# Substitutions in a nanobody against a DUF1360 protein

The starting design was a 120-residue nanobody (VHH) modelled across helices and loops of a DUF1360 domain-containing protein from Pseudonocardiaceae. All structures and binding outcomes here were predicted by computation, and none came from an experiment.

Target: MKLETAIRAAGAAARLTRLVALDSLLDVPRSKVEIWANTRKHGENYSAEQAENDPHPIAKLITCTWCSGFWVSAAVAASAHAFGDRRMWKVAADAFGLSFLASVLVNRTND

Starting design: QVQLQESGGGLVQAGGSLRLSCAASGSGVYPILMGWYRQAPGKQRELVAHSYSDGRINYADSVKGRFTISRDNAKNTVYLQMNSLKPEDTAVYYCNALAYTGGGPYRAYWGQGTQVTVSS

Predicted starting complex, target first:
Amino acid sequence: MKLETAIRAAGAAARLTRLVALDSLLDVPRSKVEIWANTRKHGENYSAEQAENDPHPIAKLITCTWCSGFWVSAAVAASAHAFGDRRMWKVAADAFGLSFLASVLVNRTND
Amino acid sequence: QVQLQESGGGLVQAGGSLRLSCAASGSGVYPILMGWYRQAPGKQRELVAHSYSDGRINYADSVKGRFTISRDNAKNTVYLQMNSLKPEDTAVYYCNALAYTGGGPYRAYWGQGTQVTVSS
């Protein structure tokens, strides 16, 4: 893998992991998955303590940056090896990477 | 850290109404379950109602038809409209929430409780 492709892949993986596990943009779909998963495990009237103490594995995956980050990074690395020289892949990776860096800069200047 | 702020409790005569509210606050907080429990003196804490962020609602049998739970997702606030109150409804009412704060598991939170007293 070329160094430039690896840097793009790392930026994209970081942004996508944040999207899955952290960003408020996905609060609604994330909550639907969490509700589905805990309903399947604990029943339709599950309590907050049941979900906290014994979460469904899928519910845990989508809120854990280390867990989801592994799978996101694997997918990004595979796509980089297959398509990393393609313009469309580079544009997509740069969009995610720039989004990540811009957010970091904005948050630091607001402090 | 998520904080639950309850309000609306008090003294009311039988047949009257009260509305409880509970606001969840905290950086990045997203409550997926908010609900109400109550505990009368000398009794176990019992579920009153659950409200899930997908719109699902469950009530205890003892309050069906009299109590209504609703939520305002923009304010992360849940309301409990209590109508046709009976002396048996006298208890401390607790707000309970399951909330996401980002980068970790969902956590369960409890409010401080608000006293509801129904006189005959």

Numbering is sequential along each chain, not an antibody scheme. CDR1 lay against target D27, V28, S31, S47 and A48, while CDR2 met target I35, T39 and the E44–Y46 loop. CDR3 reached target residues including R30, E34, A48, E52 and T63, and framework W110 hydrogen-bonded to target E49. Each variant was compared with the reference, the best design up to that point.

## Y to F at position 100 and G to Q at position 103

Together, these CDR3 substitutions were predicted to strengthen binding. Without the hydroxyl, F100 gave up a hydrogen bond to the target A21 backbone, but packed against target L22 and T63 as well as R30. Q103, like the glycine, only grazed target L22. Better packing may have helped, although neither substitution was tested alone. Both entered the reference.

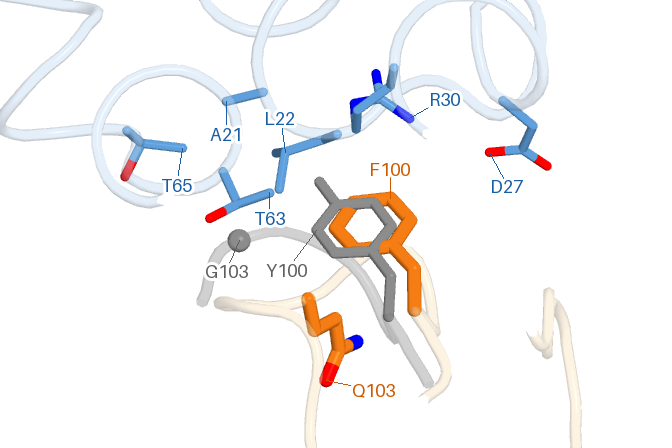
Y to F at position 100 and G to Q at position 103 (old side chains gray, new orange), with target L22, R30 and T63 in blue. These views use one predicted model apiece and draw its polar contacts as dashes; only those that persist from model to model count as bonds in the text.

## I to L at position 32

Computed binding stayed about level with leucine in this CDR1 position. Both isomers rested against target S31, E34 and I35, and isoleucine was retained.

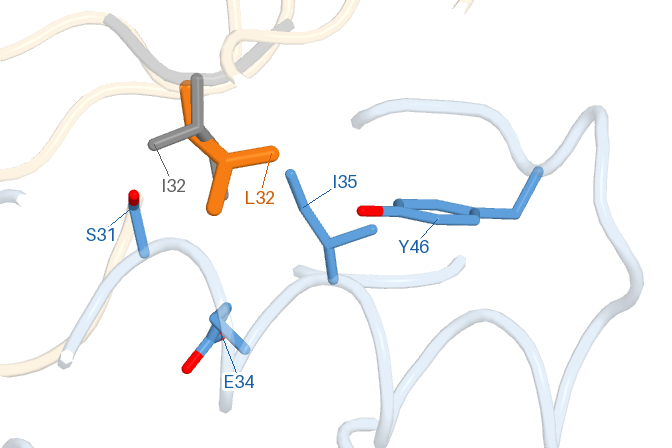
I to L at position 32, with target S31, E34 and I35.

## G to R at position 104 and R to K at position 107

This pair made little difference to predicted binding and was not kept. Both CDR3 positions remained peripheral: 104 brushed target L22 instead of T63, and 107 still skimmed target E52.

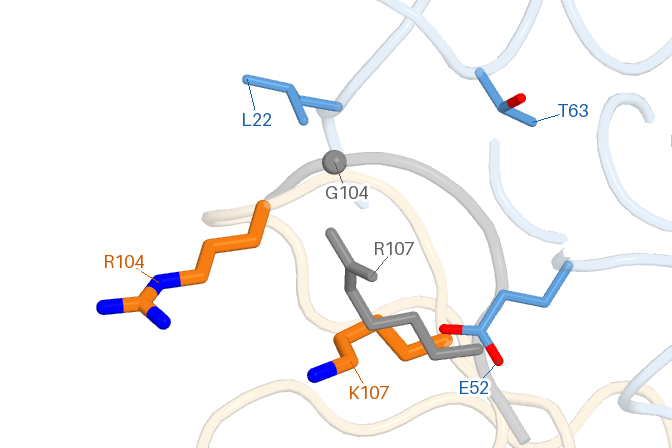
G to R at position 104 and R to K at position 107, with target L22, E52 and T63.

## Y to F at position 30

The phenylalanine variant was predicted to bind about as tightly as the reference, which stood. Its CDR1 ring kept target D27 and S31 and added V28, suggesting that the hydroxyl was dispensable.

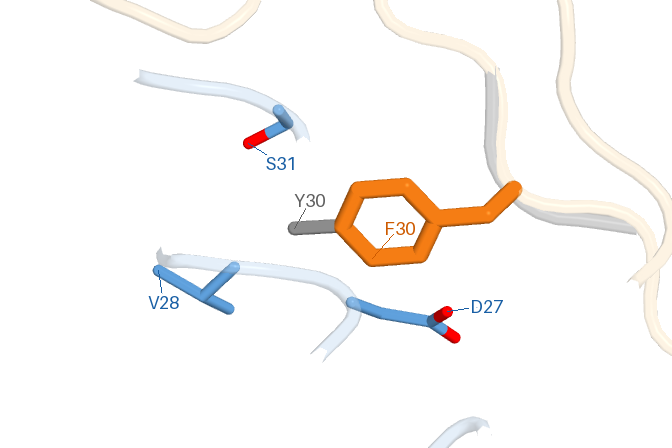
Y to F at position 30, with target D27, V28 and S31.

## Y to F at position 30 and I to L at position 32

Combining these substitutions left computed binding essentially unchanged. Each side chain made the contacts it had made when introduced alone, and neither was adopted.

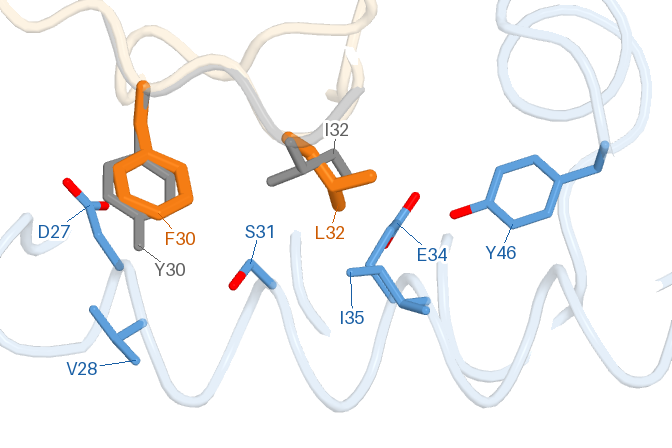
Y to F at position 30 and I to L at position 32, with target D27, S31 and I35.

## Y to R at position 30

Predicted binding was weaker with arginine, so tyrosine stayed. The new side chain touched target S24 and formed a salt bridge with target D27, but left target S31 and approached the target's own R30. Repulsion between the arginines, or loss of the ring, may have outweighed the salt bridge.

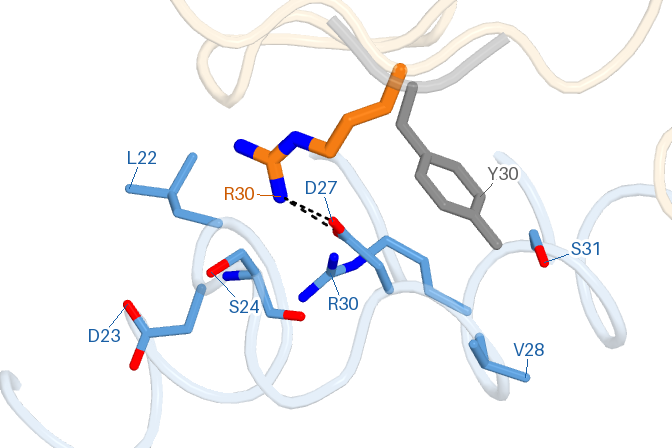
Y to R at position 30, with target S24, D27 and R30.

## A to L at position 108

Computed binding went down with leucine here. It kept the alanine's contacts with target A48 and E52 and added E49, but binder Y30, L33 and L98 lost contact with target S31, S47 and A51, respectively. The added bulk may have unsettled the surrounding interface, and alanine remained.

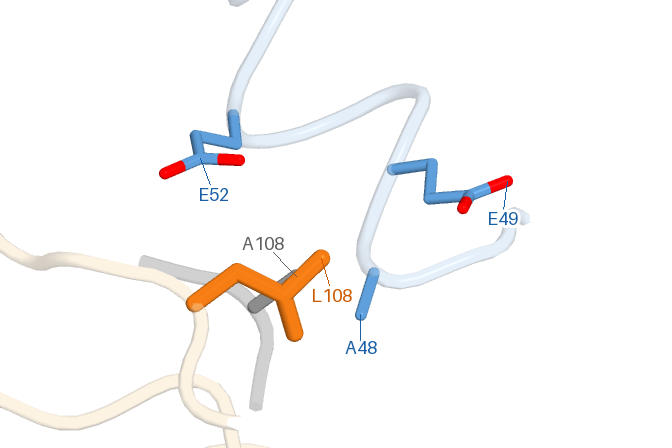
A to L at position 108, with target A48, E49 and E52.

## A to W at position 97

Tryptophan at the base of CDR3 had no clear effect on predicted binding. Despite its size, it made only the marginal contact with target A48 that alanine had, and it was set aside.

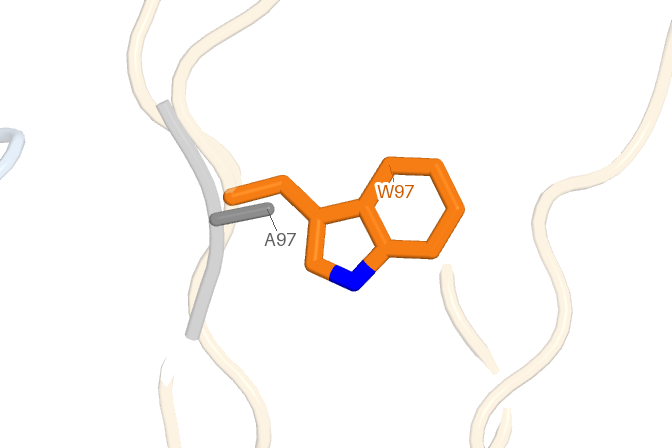
A to W at position 97, with no target residue near enough to draw.

## G to E at position 104

Computed binding went up with glutamate. Whereas glycine had scarcely reached target T63, E104 packed against target T65 and hydrogen-bonded to both its backbone and its side chain. A carboxylate can accept bonds from an amide and a hydroxyl, which plausibly explained the gain. This variant became the reference.

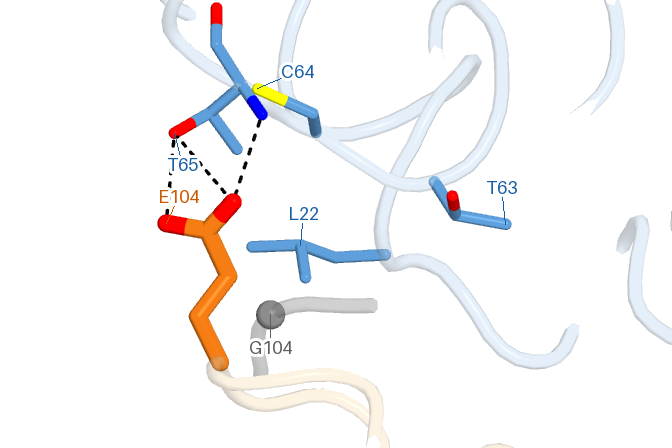
G to E at position 104, with target T63, C64 and T65.

## N to H at position 96

The histidine variant was predicted to bind far more weakly and was discarded. H96 pressed on target A48, which asparagine had hardly reached, while binder H50 lost its hydrogen bond and packing with target N45. The ring may have disturbed how CDR2 sat on that loop.

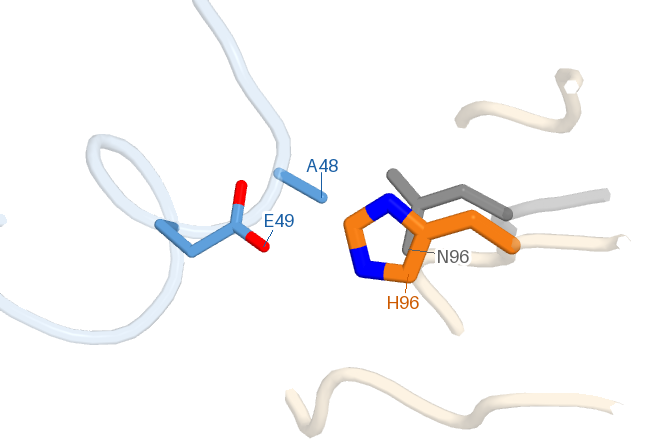
N to H at position 96, with target A48 and E49.

## Y to D at position 30 and Y to P at position 106

Computed binding went down sharply with this pair, and the reference stood. D30 lost target V28 and placed a negative charge beside target D27. P106 kept target T63 but lost the tyrosine's hydrogen bond and packing with target E34. Either change could have contributed.

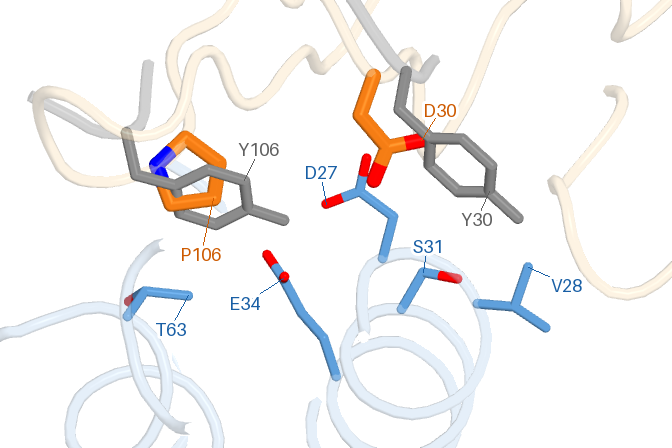
Y to D at position 30 and Y to P at position 106, with target D27, E34 and T63.

## Y to W at position 52 and L to V at position 98

Predicted binding held roughly steady, and neither substitution was kept. In CDR2, W52 extended the tyrosine's contact with target Y46 to I35, E44 and N45, while the shorter V98 kept target A48 but lost A51. The effects may have cancelled, or both may have been small.

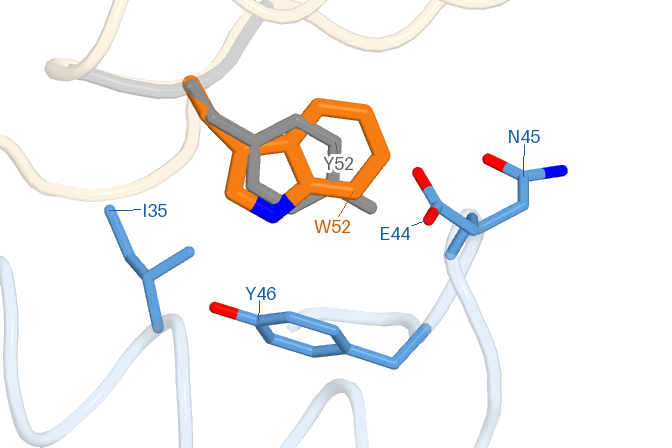
Y to W at position 52, with target I35, E44, N45 and Y46.

## L to N at position 33 and G to W at position 102

These substitutions were predicted to weaken binding greatly and were dropped. N33 traded packing on target S47 and A48 for a hydrogen bond to the target Y46 backbone. Position 102, formerly peripheral, bonded through its backbone to target R18. The new bonds apparently did not repay the lost packing and the broken bonds from binder H50 to target N45 and from binder E104 to the target T65 backbone.

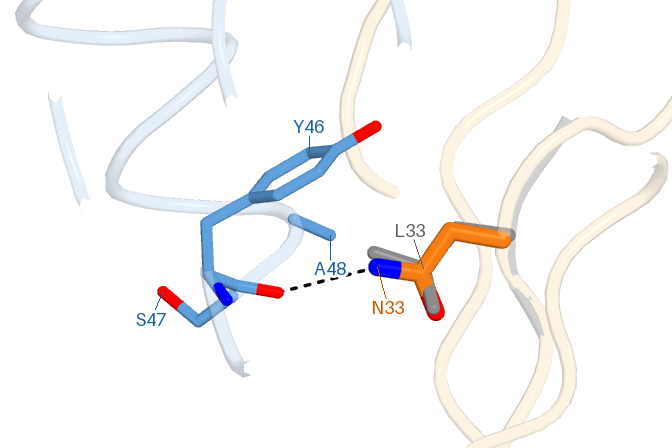
L to N at position 33, with target Y46, S47 and A48.

## I to V at position 32 and S to R at position 53

Computed binding scarcely moved with this pair, leaving the reference in place. V32 still covered target S31 and I35, while R53, like the serine, made only glancing contact with them.

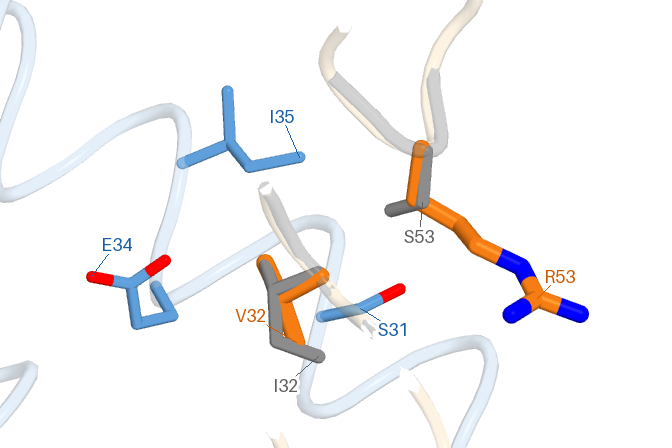
I to V at position 32 and S to R at position 53, with target S31, E34 and I35.

## Y to E at position 30 and L to V at position 33

Predicted binding was much weaker with these CDR1 substitutions, and neither was retained. E30 lost target V28 and brought a like charge near target D27, while V33 touched target Y46 instead of S47 and A48. Repulsion and lost packing were both plausible causes.

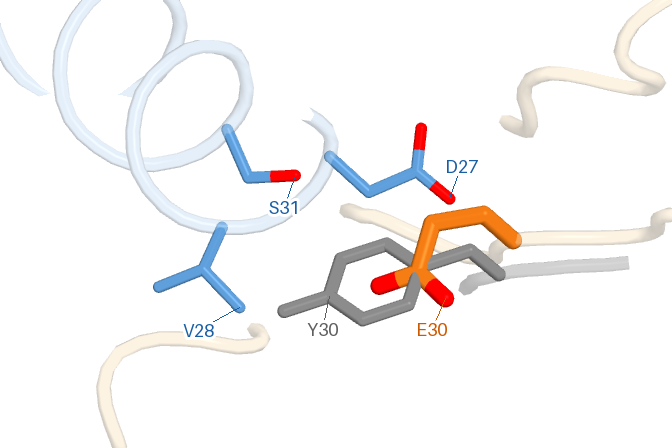
Y to E at position 30, with target D27, V28 and S31.

## Y to W at position 52 and F to V at position 100

This variant was predicted to bind much more weakly and was not adopted. W52 again spread over target I35 and E44–Y46, but V100 lost the ring's packing against target D27, R30, S31 and T63. Because W52 had been tolerated alongside V98, the missing ring was the likelier cause, though it was not isolated.

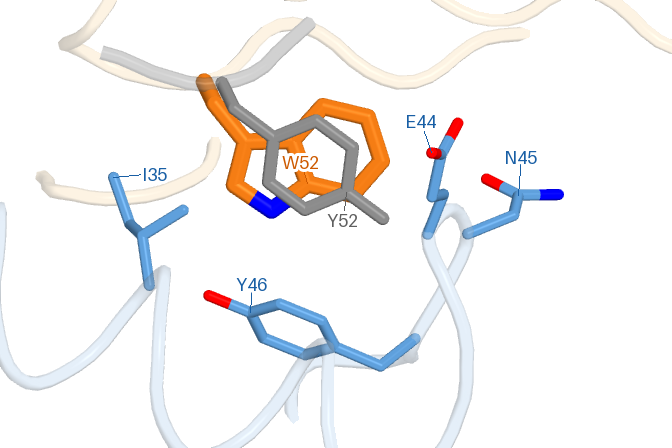
Y to W at position 52, with target I35, E44, N45 and Y46.

## F to Y at position 100 and Y to P at position 106

Computed binding was about the same with this pair, so the reference was unchanged. P106 again lost target E34. Y100 left target T63 but hydrogen-bonded to target E34 and the backbone of target R30 and S31, possibly compensating. Binder E104 also lost its hydrogen bonds to target T65, so these appeared dispensable in this setting.

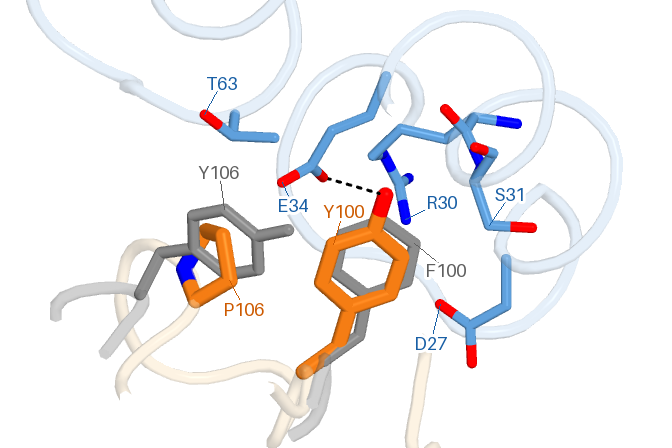
F to Y at position 100 and Y to P at position 106, with target R30, S31, E34 and T63.

## The final design

The best design carried Y to F at position 100, G to Q at position 103 and G to E at position 104. It was predicted to bind more tightly than the start, with moderate confidence in the modelled interface.

Final design: QVQLQESGGGLVQAGGSLRLSCAASGSGVYPILMGWYRQAPGKQRELVAHSYSDGRINYADSVKGRFTISRDNAKNTVYLQMNSLKPEDTAVYYCNALAFTGQEPYRAYWGQGTQVTVSS

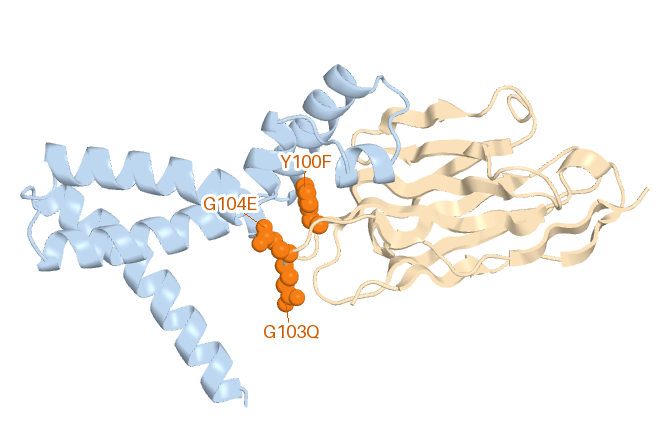
The final complex, with the target pale blue, the binder pale orange and the substituted side chains as orange spheres.

## What the predictions favored

The predictions favored an aromatic ring at binder position 100, against the target helix around R30, and glutamate at 104, within reach of target T65. They also favored an uncharged aromatic at 30, beside target D27, and probably leucine at 33, over target S47 and A48. Binder Y106 engaged target E34, and its replacement was tolerated when Y100 reached that residue instead. Binder H50, Y52, R56 and N58 supplied hydrogen bonds to the target E44–Y46 loop, although only position 52 was varied. Position 32 accepted isoleucine, leucine or valine.

The predictions argued against either charge at position 30 and against added bulk at 96 or 108. Evidence from paired substitutions also counted against valine at 100 and asparagine or valine at 33. Larger side chains that hardly reached the target, as at 53 and 97, brought no evident gain in predicted binding.